# Fitting a minibinder to a HEAT repeat surface

On this HEAT repeat domain-containing protein from Methanomassiliicoccales, the surface to cover is mostly helical. Phenylalanines and leucines form a greasy patch beside a valine and a proline, with charged side chains around the rim. A 93-residue minibinder meets it with its first and fourth helices and a loop. All structures and binding effects here are computed predictions, not measurements.

Target: MTEHIDDDLQSYFDGLMNDLNEDKDRSDELDELFQWTFLGDAEAKRRASWCVAKMAQNGIQDQRIIDILVPLTECIDPDTRYNVAWGIGEMARIGIGDDRCVNIIMELMCDLDSKVRAKAFWAATMLRDVLGIRDASLSDRIDSSDIQ

Starting binder: MLEKLKEIVRLLWDPKSTEDAIERLEKIVKMLKSIAEEDPKNADLALEAAKRVAENFEEHKEAKARGEEYTIGEASILIARARLPEMVQESEQ

Predicted starting complex, target first:
Amino acid sequence: MTEHIDDDLQSYFDGLMNDLNEDKDRSDELDELFQWTFLGDAEAKRRASWCVAKMAQNGIQDQRIIDILVPLTECIDPDTRYNVAWGIGEMARIGIGDDRCVNIIMELMCDLDSKVRAKAFWAATMLRDVLGIRDASLSDRIDSSDIQ
Amino acid sequence: MLEKLKEIVRLLWDPKSTEDAIERLEKIVKMLKSIAEEDPKNADLALEAAKRVAENFEEHKEAKARGEEYTIGEASILIARARLPEMVQESEQ
């Protein structure tokens, strides 16, 4: 078993993730989650990315979710990069996104991990078809990716 | 050093205006240079982060001069790419 700090952090995320699975609005935690996206270890970053993506899926209309997801594109952990693509796609589905989202999703569509690529493709379609972003490079990338 | 890194992250979070973002970026650059002077093990990482943020800072000044709004989010990406969070992990070894 790890030290006391690991137990406290695990309890924090377990409680938060349970609340989010119950569709509770926990956007009061976004300040703390931003800290974990920079200062946390890989597990903390993965859990933080899941939490903000889940908030987006639950329909939390807080643009700061994008601010948290954006720096996480640099993570080595493909599960975290998957959560970035997932969160951006969910935010687009509820009408929130900007040019940073397009650039990030186009990068993740070329990711080394096949699950990240697939989720990024879905997010790209949300940016184009639901959010209505008109970007020729994005549209070209989506059309090229449909070809097997 | 951890407390300085925590303050840098706090300064990146949710600025209220372009002028506020510019003020925060100036503080971040100074703090990164201070970290480089105090921690030779991480000096290269801290200086790289400071250089990238300073370049973004100059872009902010030009945007403000044109009356455009700017967000601090690009600085967040630059700091992540300069591997600032890894400095914390390396210091613990």

The binder's Val9 and Leu12 rest on target Phe34 and Phe38, with its Trp13 lodged alongside. Binder Asp14 and Arg81 form salt bridges to target Arg64 and Glu74, respectively. Each mutant is built on the incumbent, the best design so far, and compared with it.

## The phenylalanine patch and its rim

Serine in place of Arg10, leucine in place of Arg81 and methionine in place of Val88 are together about neutral for predicted binding. The salt bridge to target Glu74 disappears and the binder shifts. Its Ser10 now hydrogen-bonds to target Gln35, and its Leu78 meets target Val70 and Pro71. Gains may offset losses, and the starting design stays.

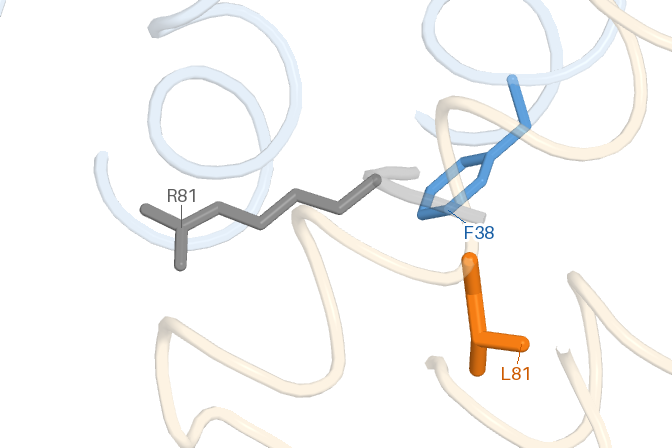
Leucine (orange) in place of Arg81 (gray) near target Phe38 (blue), with the old binder overlaid on the new pose. Dashes in these pictures mark polar contacts in a single prediction; the text counts only contacts that most of the models share.

Checked in silico, leucine in place of Val9, glutamine in place of Ala80 and lysine in place of Arg81 look like a downgrade. Val9 nestled among target Phe34, Gln35, Phe38 and Leu39, where leucine may be too big, but the mutant has no reliable placement to confirm that.

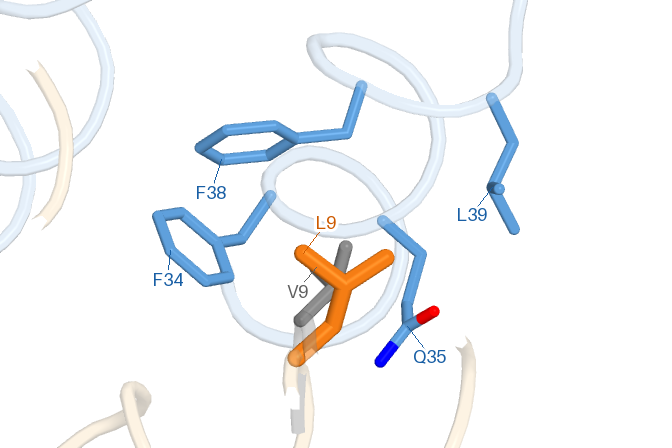
Leucine in place of Val9, with target Phe34, Gln35, Phe38 and Leu39.

With phenylalanine in place of Leu12 and tryptophan in place of Ile77, predicted engagement of the target wanes sharply. Leu12 lay against the target's phenylalanines and Ile77 against its Val70. No convincing complex emerges, perhaps because one or both rings crowd the interface.

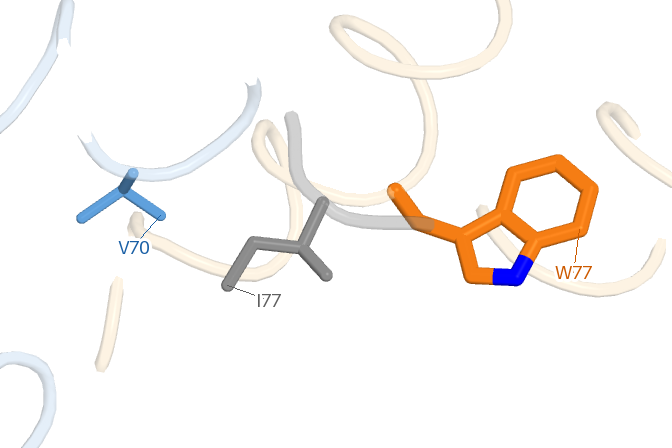
Tryptophan in place of Ile77 beside target Val70, overlaid on the earlier pose.

When glutamate in place of Trp13, histidine in place of Arg81 and tyrosine in place of Val88 are modeled, the complex is greatly destabilized. Trp13 spanned target Leu30, Asp31, Phe34, Arg64 and Ile68. Glutamate would give up that broad cover and bring negative charge near Asp31, though the mutant's position is uncertain.

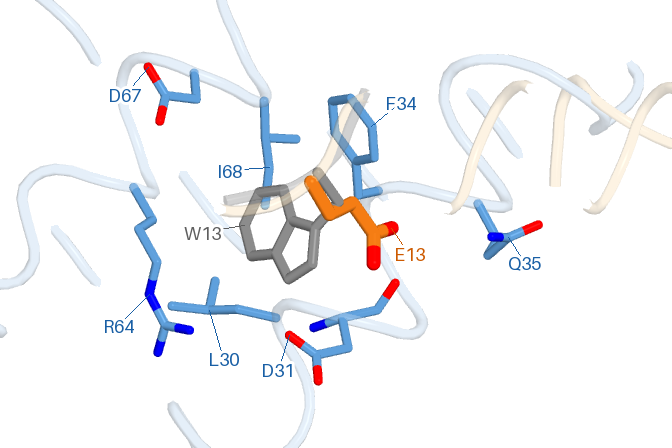
Glutamate in place of Trp13, overlaid on the earlier pose near target Asp31, Phe34 and Arg64.

Histidine in place of Trp13 with valine in place of Pro85 badly hurts predicted binding. Pro85 touched target Phe38, and the new contacts cannot be assigned with confidence. Histidine's smaller ring may underfill the tryptophan site, but the swaps are not separated.

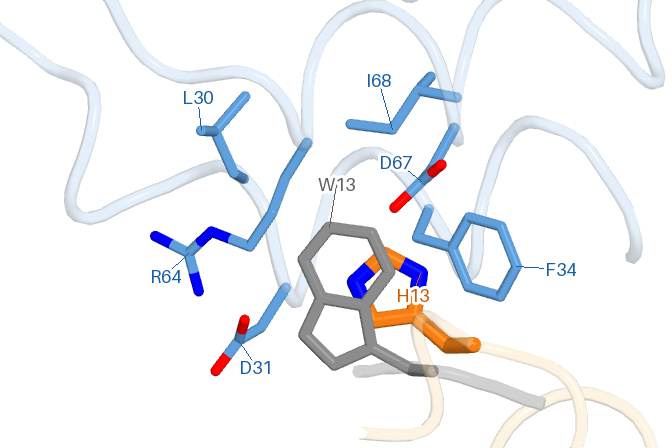
Histidine in place of Trp13, overlaid on the earlier pose near target Leu30, Phe34 and Ile68.

In silico, arginine in place of Val9 with lysine in place of Arg81 looks like a major downgrade. The mutant finds no dependable docking position. A long, charged side chain probably suits valine's largely nonpolar niche poorly, and lysine may not reproduce the bridge to target Glu74.

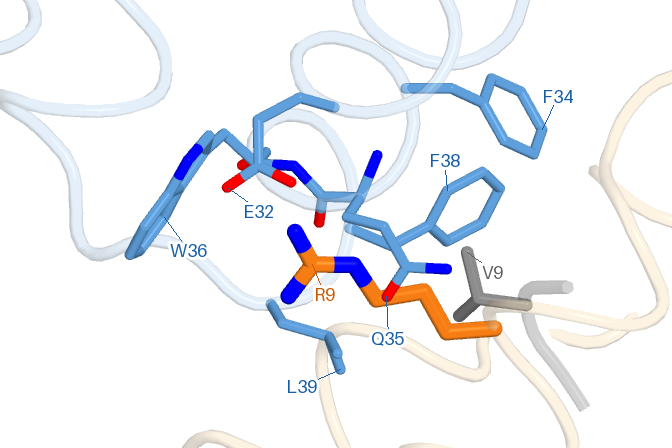
Arginine in place of Val9, overlaid on the earlier pose near target Phe34, Phe38 and Leu39.

Predicted engagement falls steeply with phenylalanine in place of Leu12 and methionine in place of Arg81. Methionine cannot form the salt bridge, although the leucine mutant lost it at no net cost. Suspicion falls on a bulky ring against target Phe34 and Phe38, without a trustworthy structure to settle it. The starting design remains the incumbent.

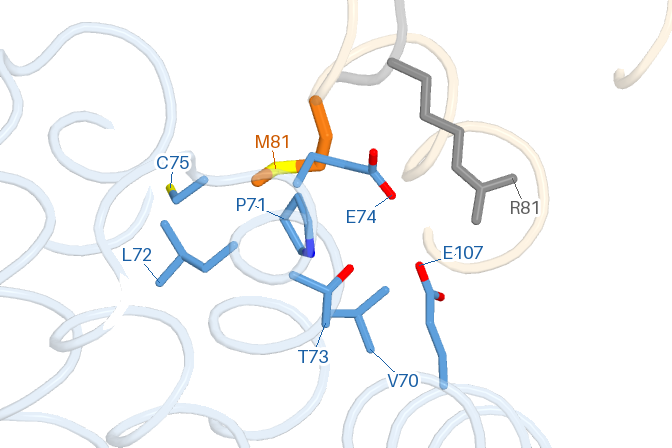
Methionine in place of Arg81, overlaid on the earlier pose near target Pro71 and Glu74.

## Around target Gln35 and Arg100

When arginine in place of Lys6, asparagine in place of Arg10 and alanine in place of Phe57 are modeled, the complex is stabilized. Arg10 only grazed target Gln35, whereas the short amide of Asn10 hydrogen-bonds to it. Arg6 keeps the contact with target Leu39 and adds a backbone hydrogen bond to Gln35. Position 57 has no lasting target contact either way. Better polar pairing may explain the gain, and all three swaps carry forward.

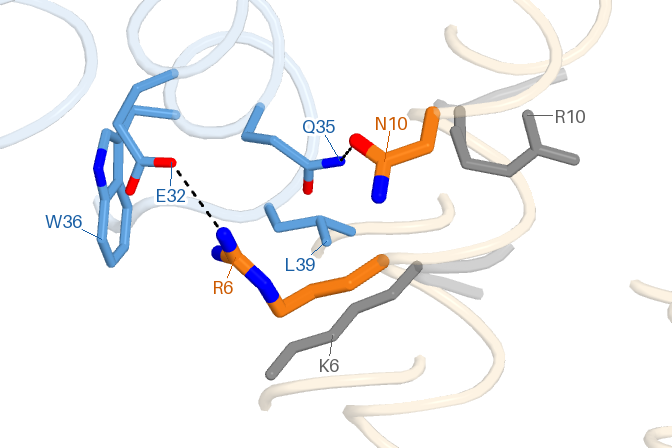
Arginine in place of Lys6 and asparagine in place of Arg10, near target Gln35 and Leu39.

Isoleucine in place of Gly73 with methionine in place of Arg81 helps predicted binding. Met81 trades the salt bridge for contact with target Phe38, a natural partner for its flexible, nonpolar chain. Where glycine merely brushed target Arg100, Ile73 makes a backbone hydrogen bond. The binder shifts, bringing its Ile72 onto target Asp98 and Arg100 and letting Trp13 hydrogen-bond to target Asp31, though Arg6 loses its hydrogen bond and Ile77 leaves target Val70. This mutant becomes the incumbent, with the credit belonging to the pair.

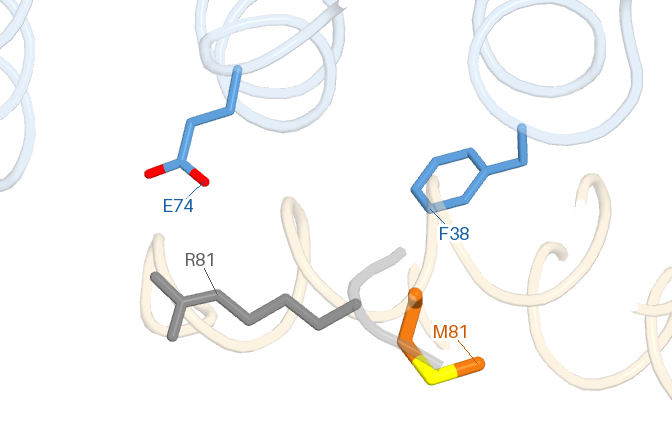
Methionine in place of Arg81, with target Phe38 and Glu74.

Checked computationally, glutamine in place of Leu5 and leucine in place of Ala75 look like a severe downgrade. Gln5 makes firmer contact with target Leu39, while Leu75 reaches target Val70 and Ile104 instead of Arg100. The hydrogen bonds from binder Trp13 and Ile73 vanish, so the new packing may disturb the wider fit.

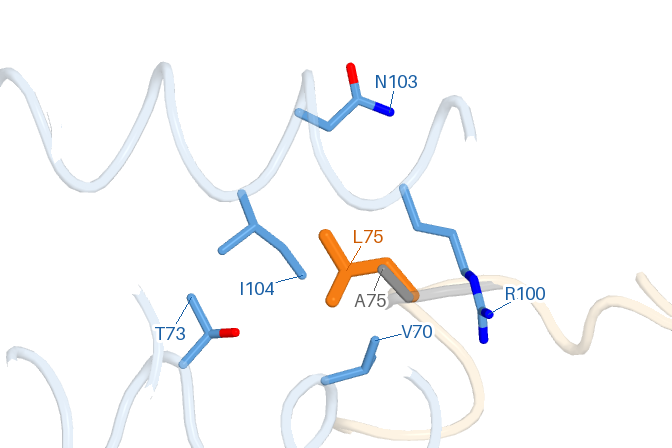
Leucine in place of Ala75, near target Val70, Arg100 and Ile104.

## The fourth helix and the loops

With leucine in place of Met81 and lysine in place of Ala82, modeled engagement wanes. Leu81 still touches target Phe38, but Lys82 abandons alanine's contacts with target Phe38 and Pro71, and binder Trp13 loses its hydrogen bond. Alanine's spot may be too tight and greasy for lysine.

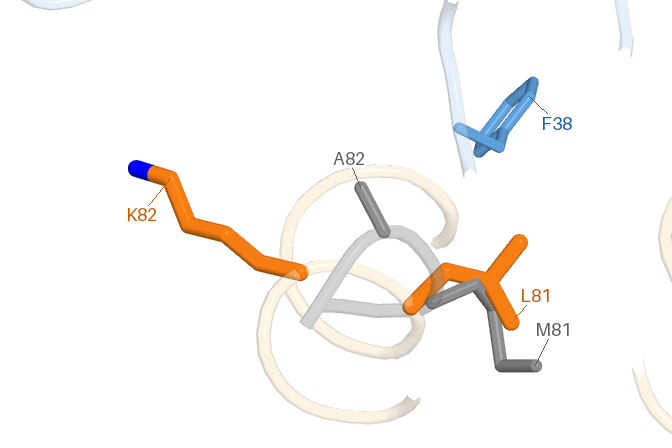
Leucine in place of Met81 and lysine in place of Ala82 near target Phe38, with the old binder overlaid on the new pose.

Modeling histidine in place of Trp13 and valine in place of both Tyr70 and Met81 strongly destabilizes the complex. Val81 still reaches target Phe38, and Tyr70 had little contact to lose. His13 keeps the hydrogen bond to target Asp31 but misses Leu30 and Ile68, while binder Asp14 loses its salt bridge. That hydrogen bond apparently cannot hold the site alone.

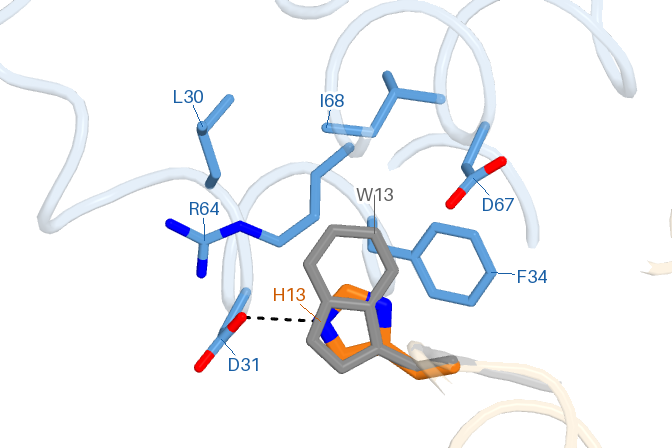
Histidine in place of Trp13, among target Leu30, Asp31, Phe34, Arg64 and Ile68.

Tyrosine in place of Asn10, tryptophan in place of Tyr70 and proline in place of Ile79 greatly hurt predicted binding. Asn10 bonded to target Gln35, and Ile79 lay across target Pro71, Thr73 and Glu74. Proline could distort the fourth helix, but the mutant cannot be placed well enough to tell.

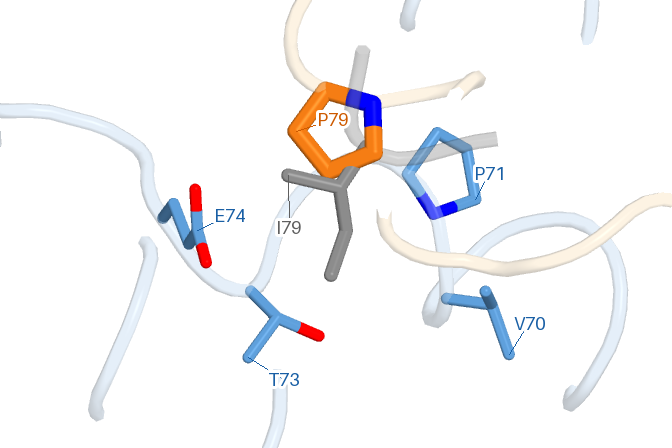
Proline in place of Ile79, with target Val70, Pro71, Thr73 and Glu74.

In silico, lysine in place of Arg6 with valine in place of Pro85 looks like a major upgrade. The restored Lys6 touches target Leu39 as arginine did, Val85 keeps target Phe38 but drops Leu39, and binder Ile79 trades target Pro71 for Val70. These modest changes do not explain the gain. Removing proline may steady the helix, a benefit possibly masked earlier by the loss of Trp13. Both swaps enter the incumbent.

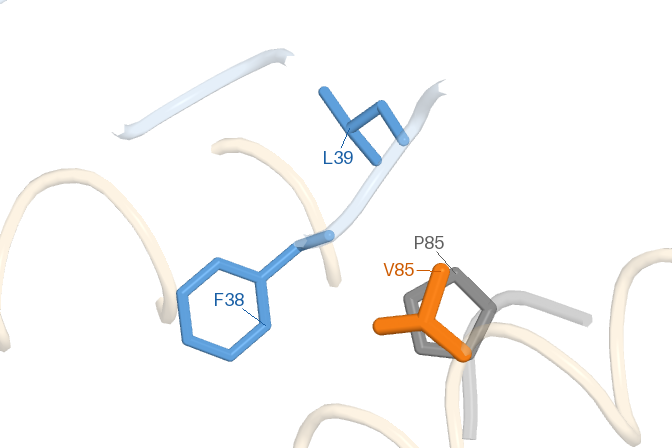
Valine in place of Pro85, with target Phe38 and Leu39.

Predicted engagement weakens with isoleucine in place of Trp13, glutamine in place of Ile73 and valine in place of Gln89. Gln73 preserves the backbone bond to target Arg100, but Ile13 reaches only target Phe34 and Arg64. Val89 cannot make glutamine's hydrogen bond to the backbone of target Leu39, and binder Asp14 loses its salt bridge. Any of these losses could contribute.

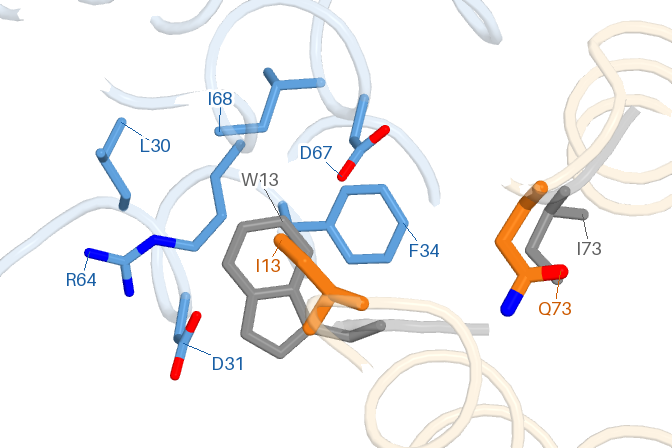
Isoleucine in place of Trp13 and glutamine in place of Ile73, with target Asp31, Phe34 and Arg64.

## What this surface wants

The best design carries Asn10, Ala57, Ile73, Met81 and Val85. It ranks far above the start in predicted binding, with a confidently modeled interface.

Final binder: MLEKLKEIVNLLWDPKSTEDAIERLEKIVKMLKSIAEEDPKNADLALEAAKRVAENAEEHKEAKARGEEYTIIEASILIAMARLVEMVQESEQ

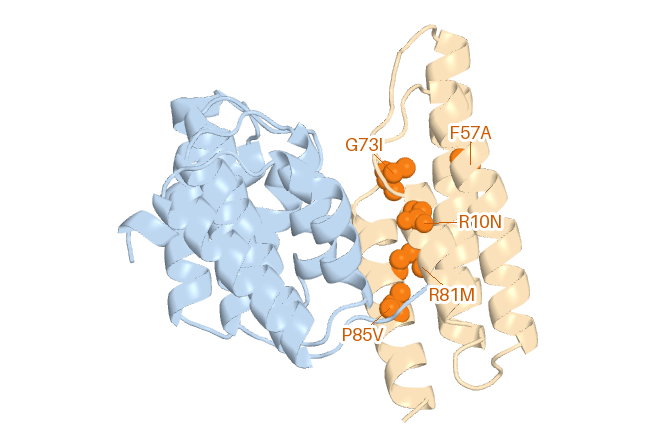
The final complex, with the target pale blue, the binder pale orange and side chains that differ from the start as orange spheres.

The predictions favor moderately sized nonpolar side chains over target Phe34 and Phe38: binder Val9, Leu12, Met81 and Val85, with little Ala82 alongside. Position 13 appears to need tryptophan's broad ring, next to the salt bridge from Asp14 to target Arg64. Binder Leu78 and Ile79 cover the area around target Val70, while Ile72 and Ala75 meet target Arg100. Hydrogen bonds involving binder Asn10, Ile73 and Gln89 secure the edges.

Because the swaps came in groups, the cautions are inferences. The predictions disfavor shrinking Trp13, adding bulk at binder positions 9, 12, 75 or 77, placing charge at 9 or 82, and having proline within the fourth helix.